Mutating a minibinder against a Plantibacter YdhG-like protein

The target is a YdhG-like domain-containing protein from Plantibacter.

Target sequence: MTSAEVDAYLDSLSHQLKPVVVRLREAIMASDEGFSEHLKWKAPSFVYAGEDRVTFALHPANRIRIVLHRGVQRRADADGFRFEDPSGLVVWAAPDRGVVTFASVEAAADAEAALLELIGRWVRA

Starting binder sequence: MRRRRLSPRELRRLFRRFRRRVRRRANGPGAGFDAAFAFMARYRDDMDDDLLAEFDEFLEEVA

In silico complex, binder last:
Amino acid sequence: MTSAEVDAYLDSLSHQLKPVVVRLREAIMASDEGFSEHLKWKAPSFVYAGEDRVTFALHPANRIRIVLHRGVQRRADADGFRFEDPSGLVVWAAPDRGVVTFASVEAAADAEAALLELIGRWVRA
Amino acid sequence: MRRRRLSPRELRRLFRRFRRRVRRRANGPGAGFDAAFAFMARYRDDMDDDLLAEFDEFLEEVA
Repeated sequence: MTSAEVDAYLDSLSHQLKPVVVRLREAIMASDEGFSEHLKWKAPSFVYAGEDRVTFALHPANRIRIVLHRGVQRRADADGFRFEDPSGLVVWAAPDRGVVTFASVEAAADAEAALLELIGRWVRA
Repeated sequence: MRRRRLSPRELRRLFRRFRRRVRRRANGPGAGFDAAFAFMARYRDDMDDDLLAEFDEFLEEVA
């Protein structure tokens, strides 16, 4: 059901790095059976354990941003929350919110394995 | 380490002014998203649940 919504969005998407968006959506969904997907912030978003945790931000159309977050509402453990991230991929705006950016097909391809490993740890944090 | 908190009234006033400014200056899809995301990162700890929901709606608007 929600996959049809995301499929329709991607079918109509005009983006310079569209093949990367399509590939990463597939890779994230394949990485863990606990993911579901829908649209949030007008882009594909990946829900884990009932919360949006990984959400695309696809404007401007010349780069891909991937927002790592812990959902809209402030969680009870927010003040003490810490996440160890040795990946080097994320610019953290807060302990519980960061952004990964890709500006080329090559950069995204080179980082895909590390990104998926990071996302797997992130959604269980 | 928490930064100094704004009162709910102060923060709502700040948000309304910020939102108006972004709406006035935004030109096309996603134009205000970076500014809105930065605002959220700076002030999220001061927001109550109602304001967080309003801000999420605003992120949806500007995305």

All structures and binding outcomes here are computer predictions, not measurements.

Trial 1. Would the binder mutations Ala26Arg + Asn27Pro + Phe37Asp help or hurt the interaction with the target? Result: They are predicted to hurt badly, and the starting design remains the current lead. Binder positions 26 and 27 lie in a loop with no lasting target contact, while Phe37, on helix 2, rests against the target's Val67, Arg97 and Val99. The variant has no reliable pose. Lost aromatic packing or a proline-stiffened loop could be responsible.

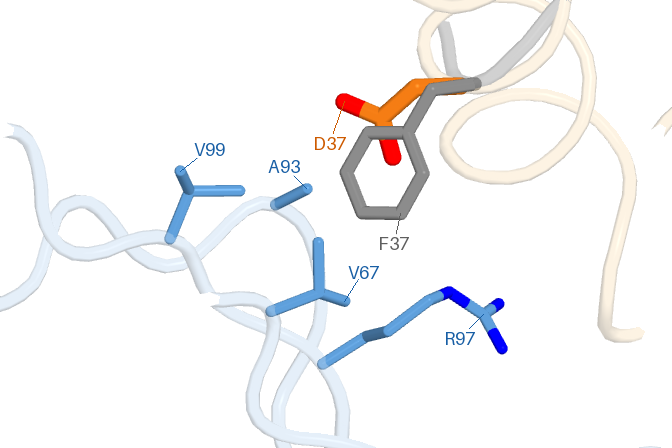
Phe37Asp overlaid on the earlier pose, with the old side chain gray, the new one orange, and target Val67, Arg97 and Val99 blue. Each close-up shows one of several predicted models, with close polar atoms joined by dashes; the text goes by what most predictions agree on, which may be fewer bonds.

Trial 2. Is there any binding benefit from Gly32Ala + Met40Ile + Asp45Ser? Result: Yes, a predicted benefit, and all three helix 2 mutations carry forward into the current lead. Ile40 packs against the target's Arg97, which Met40 only grazed, while Ser45 gives up a salt bridge to target Arg74. Position 32 makes no steady contact either way, though alanine generally suits a helix better than glycine. The binder's Gly30 and Asp56 gain backbone hydrogen bonds to target Arg65 and Trp41, respectively. Binder Arg44 trades hydrogen bonds to the backbone of target residues 71–73 for packing on Ala94. No single mutation can claim the gain.

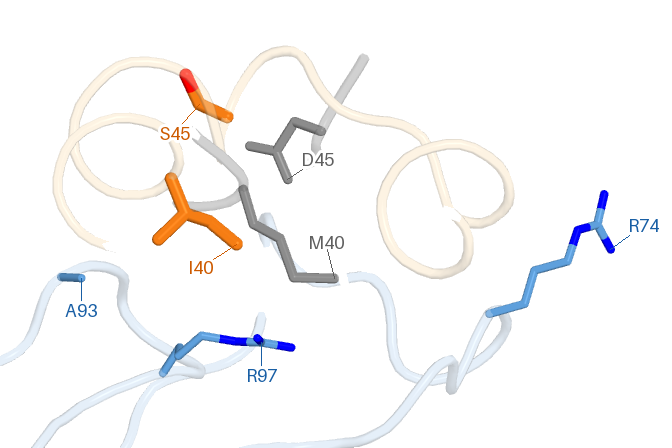
Met40Ile and Asp45Ser with target Arg74, Ala93 and Arg97.

Trial 3. Is Leu59Lys + Glu61Gly + Ala63His expected to increase the binder's affinity? Result: No; a large decrease is expected, with no dependable pose. In the current lead, Leu59 on helix 3 and the terminal Ala63 both lie against the target's Trp41. Ala63 also packs on target Lys42 and bonds to it through its backbone, whereas Glu61 hardly reaches it. Added charge and bulk probably fit poorly around the tryptophan.

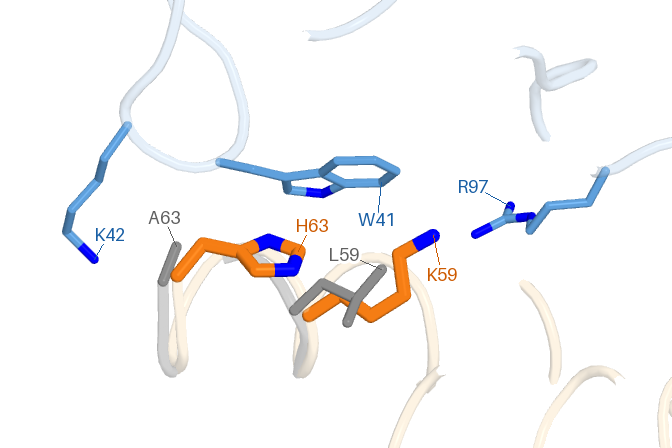
Ala63His and Leu59Lys overlaid on the earlier pose, near target Trp41 and Lys42.

Trial 4. Does Arg44Ile + Asp49Ala + Glu60Arg strengthen the binder's hold on the target? Result: No, predicted binding gets much weaker, and the binder cannot be placed with confidence. Three polar contacts are at stake: Arg44's salt bridge to target Asp96, Asp49's hydrogen bond to the backbone of target Arg74, and Glu60's to the backbone of target Trp41. Isoleucine and alanine side chains cannot make such bonds, and Arg60 would bring positive charge near the target's Lys40 and Lys42.

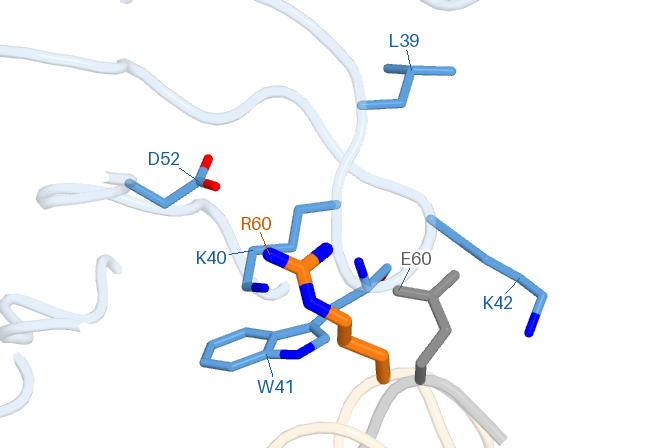
Glu60Arg overlaid on the earlier pose, near target Lys40, Trp41 and Lys42.

Trial 5. Is binding diminished in the Asp49Ala + Glu60Arg + Glu61Phe variant? Result: Yes, it is predicted to be greatly diminished. The pose shifts, Ala49 lets go of target Arg74, and Arg60 only brushes target Trp41 and Lys42, which Glu60 held with hydrogen bonds. Phe61 stays as marginal as Glu61. The binder's Ala63 also loses target Lys42, and its Gly30 loses target Arg65. Replacing two acids near these lysines plausibly loosens the end of helix 3.

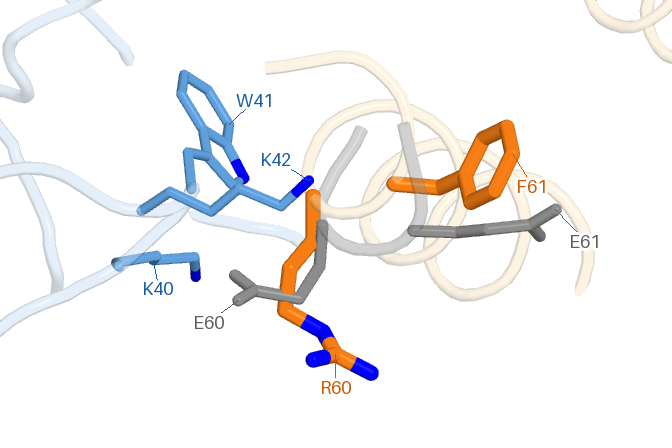
Glu60Arg and Glu61Phe with target Lys40, Trp41 and Lys42.

Trial 6. Would Ala41Thr + Leu59Ile + Glu61Trp help or hurt the interaction? Result: Hurt, severely, by prediction, and no convincing pose emerges. The binder's Ala41 normally sits against target Ala93, and its Leu59 against target Trp41. Threonine and isoleucine both branch close to the backbone, which may spoil these fits and is less favorable in helices. Trp61 adds bulk where there was little contact.

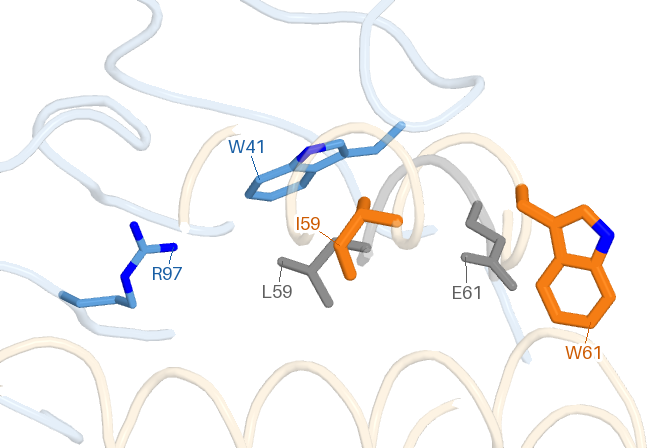
Leu59Ile and Glu61Trp with target Trp41 and Arg97.

Trial 7. Does any binding benefit come from Asp49Leu + Leu52Gln + Leu59Arg? Result: None. The set is a serious predicted liability, without a trustworthy pose. Leu49 cannot reproduce the aspartate's hydrogen bond to target Arg74, and Arg59 puts a charge where leucine covered target Trp41. The binder's Leu52 only skims target Val72 and Arg97, so its contacts say little about the effect of glutamine.

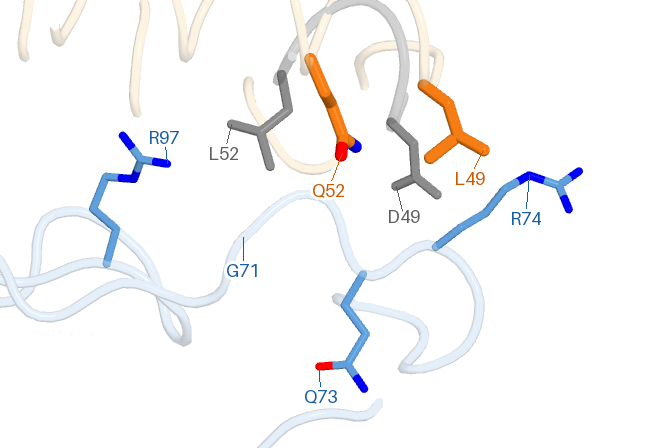
Asp49Leu and Leu52Gln overlaid on the earlier pose, near target Gln73, Arg74 and Arg97.

Trial 8. Is Pro29Ser + Gly30Leu + Leu59His expected to raise affinity? Result: No; a steep fall is expected, and the pose becomes uncertain. Early in helix 2, the current lead's Pro29 leans on target His59, and Gly30 hydrogen-bonds through its backbone to target Arg65. Serine offers less packing surface, and leucine may crowd that close approach. The binder's leucine against target Trp41 is also replaced, further clouding the cause.

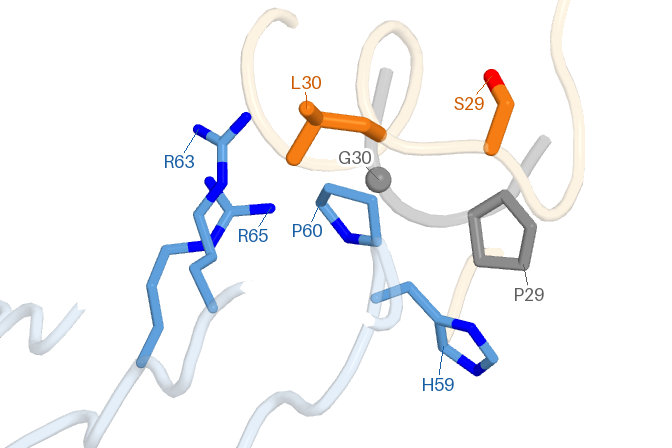
Gly30Leu and Pro29Ser overlaid on the earlier pose, near target His59, Arg63 and Arg65.

Trial 9. Does Leu59Gln + Glu60Thr + Glu61Leu tighten the binder's grip? Result: No, modelled binding gets weaker. Gln59 still packs on target Trp41 and adds a hydrogen bond to target Arg97. Thr60, however, loses the glutamate's hydrogen bonds and scarcely meets target Trp41 or Lys42, while Leu61 remains peripheral. The binder's Phe33 also leaves Trp41 for target Arg65, Val67 and Val99. The new bond apparently cannot offset the thinner contact around the tryptophan.

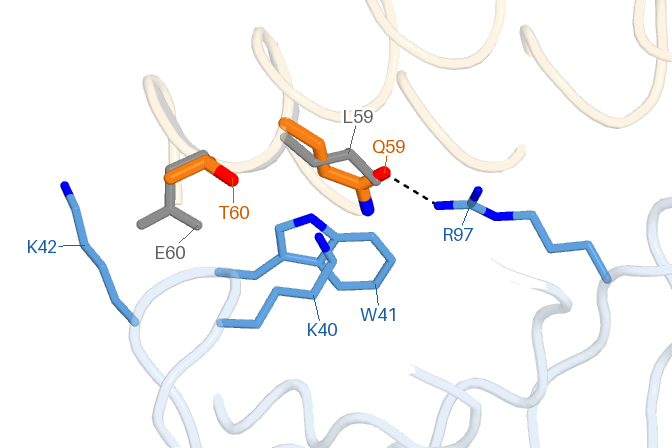
Glu60Thr and Leu59Gln with target Trp41, Lys42 and Arg97.

Trial 10. Is binding diminished with Ala41Gln + Arg44Gln + Asp56Glu? Result: Yes, sharply, in the prediction. In a shifted pose, Gln41 contacts target Arg97 as well as Ala93. Gln44 forms hydrogen bonds with target Val72, Arg74 and Arg97 but loses the salt bridge to Asp96. Glu56 pairs with target Lys40 instead of Arg97 and still bonds to Trp41. The binder's Gly30 and Ile40 lose their contacts gained in trial 2, suggesting that the new bonds come at the expense of a better seating.

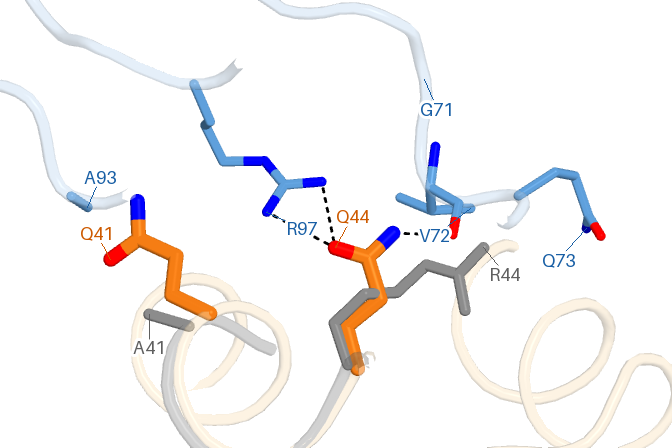
Arg44Gln and Ala41Gln near target Val72, Ala93 and Arg97, with the old binder overlaid on the new pose.

Trial 11. Would Asp34Val + Phe37Lys + Ala63Gln help or hurt? Result: The prediction is that they hurt greatly, leaving no credible pose. Val34 cannot keep the aspartate's salt bridge to target Arg65. Lys37 replaces a ring that packed on target Val67 and Val99 with a positive charge near Arg97, so repulsion is plausible. Gln63 enlarges the small residue tucked against target Trp41 and Lys42.

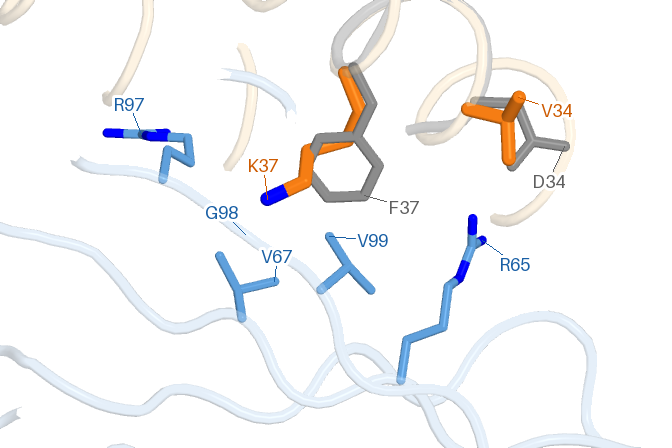
Phe37Lys and Asp34Val overlaid on the earlier pose, near target Arg65, Val67, Arg97 and Val99.

Trial 12. Is there any binding benefit from Phe37Asp + Ala53Val + Phe55Met? Result: Yes, a benefit is predicted, and the current lead takes on all three. Asp37 exchanges packing on target Val67 and Val99 for a salt bridge with Arg97. The binder's Asp56 switches its own salt bridge from target Arg97 to Lys40 and loses its packing on Trp41. On helix 3, Val53 and Met55 make no steady contact, where their predecessors made only faint ones. Pairing both target charges may explain the gain, though no mutation is isolated. Phe37Asp also appeared in trial 1, so that loss may have come from the loop mutations or the different background.

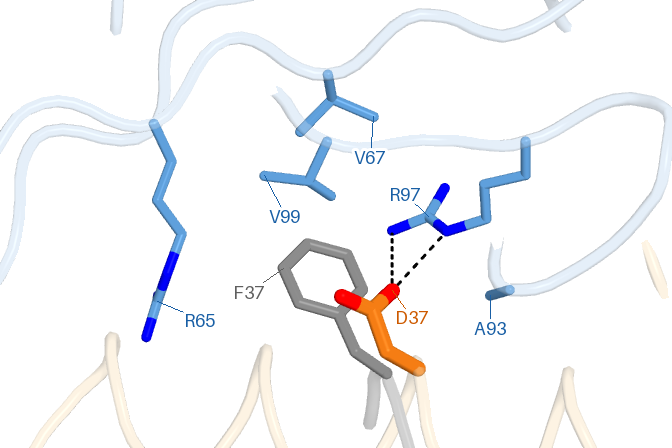
Phe37Asp with target Val67, Arg97 and Val99.

Trial 13. Is Phe33Tyr + Arg44Lys + Asp49Asn expected to increase affinity? Result: No; a large drop is expected, with no well-defined pose, although each mutation is conservative. Phe33 fits against target Trp41 and Ala57, where an extra hydroxyl may lack room. Lys44 keeps the charge but may not match arginine's reach to target Asp96. Asp49 by now has only glancing contact with target Arg74.

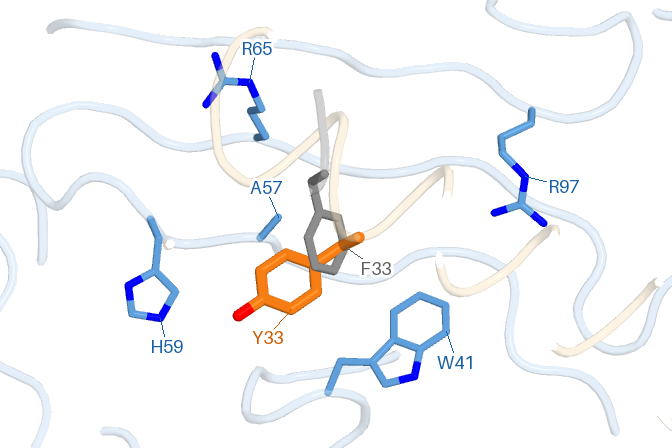
Phe33Tyr with target Trp41, Ala57 and His59.

Trial 14. Does Gly30Gln + Asp49Glu + Ala63Gln strengthen the binder's hold? Result: No, computed binding is far weaker, and the binder finds no settled position. Gly30 and Ala63 are small residues whose backbones bond to target Arg65 and Lys42, respectively, and glutamine may be too large at either. Glu49 keeps the charge at a marginal contact and seems a less likely cause.

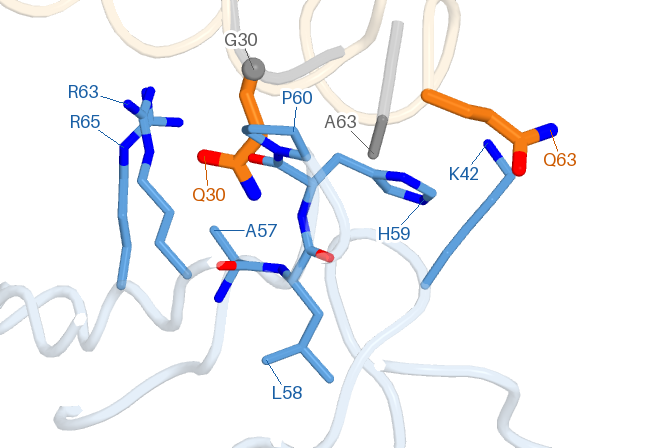
Gly30Gln and Ala63Gln overlaid on the earlier pose, near target Lys42, His59 and Arg65.

Trial 15. Is binding diminished in the Arg44Glu + Asp49Ser + Leu59Lys variant? Result: Yes, the predicted loss is large. The binder docks differently: Glu44 merely grazes target Val72, Lys59 has no steady contact, and Ser49 moves over to target Trp41, Phe56 and Ala57. Reversing the charge that faced target Asp96, while removing leucine from Trp41, probably undermines the previous arrangement.

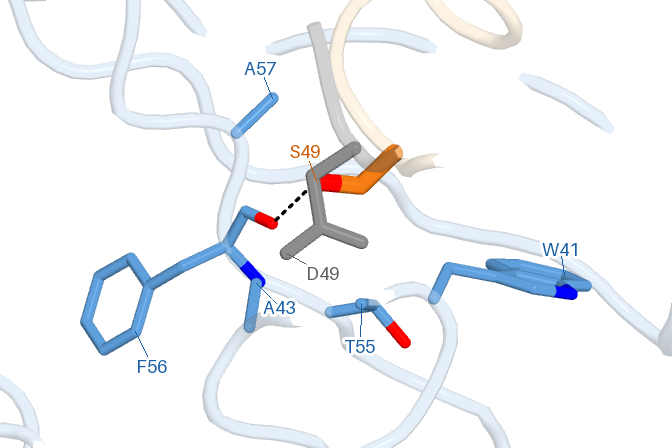
Asp49Ser near target Trp41, Phe56 and Ala57, with the old binder overlaid on the new pose.

Trial 16. Would Phe33His + Arg44Met + Asp56Phe help or hurt? Result: They are predicted to hurt considerably. In a different pose, His33 keeps target Trp41 but loses Ala57. Met44 moves to target Ala57, His59 and Arg65, and the binder's Phe56 settles on target Thr55, Ala57 and Val67. The salt bridges to target Asp96 and Lys40 are gone, and nonpolar packing seems a poor substitute.

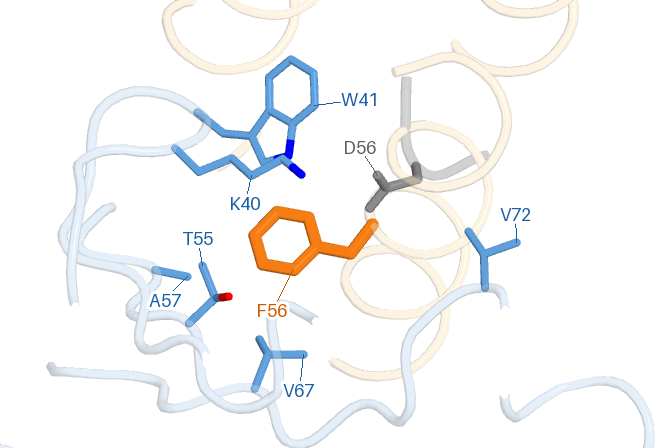
Asp56Phe with target Thr55, Ala57 and Val67.

Trial 17. Does Asp49Ala + Leu59Gly + Glu60Ala bring any binding benefit? Result: None. It is a major predicted liability, and no reliable pose remains. Trimming Leu59 and Glu60 removes two side chains that pack on target Trp41, along with the glutamate's hydrogen bond to its backbone. Glycine may also fray helix 3, while Ala49 sacrifices little direct contact.

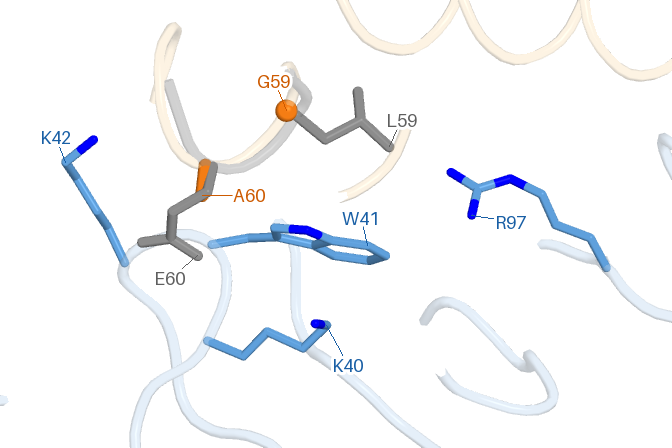
Glu60Ala and Leu59Gly overlaid on the earlier pose, near target Trp41 and Lys42.

The best design overall comes from trial 12 and carries Gly32Ala + Phe37Asp + Met40Ile + Asp45Ser + Ala53Val + Phe55Met. It is predicted to bind far better than the start, with a confidently modelled interface.

Final binder sequence: MRRRRLSPRELRRLFRRFRRRVRRRANGPGAAFDAADAFIARYRSDMDDDLLVEMDEFLEEVA

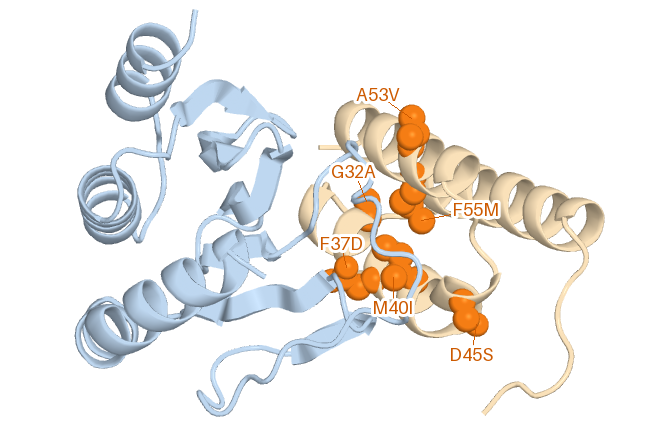
The whole final complex, with the target pale blue, the binder pale orange, and side chains that differ from the start as orange spheres.

What does this target want from a binder? Since mutations always came in groups, preferences at single positions are inferences. The predictions favor enclosing the target's Trp41 with an aromatic Phe33, an aliphatic Leu59, a hydrogen-bonding Glu60 and a small Ala63, the last two also holding target Lys42 through backbone bonds.

They also favor matched charges around this largely basic site: binder Asp34 with target Arg63 and Arg65, Asp37 with Arg97, and Asp56 with Lys40, plus binder Arg44 with the acidic Asp96. Compact residues complete the fit, with binder Pro29 on target His59, Gly30 by Arg65, Ile40 on Arg97 and Ala41 on Ala93.

The predictions argue against positive charge at binder positions 37, 59 and 60, larger side chains at 30, 41 and 63, and giving up the acids at 34, 56 and 60. Every variant that replaces Phe33, Arg44 or Leu59 fares worse, even when the substitution looks conservative, and new contacts made in a displaced pose do not make up for the ones lost.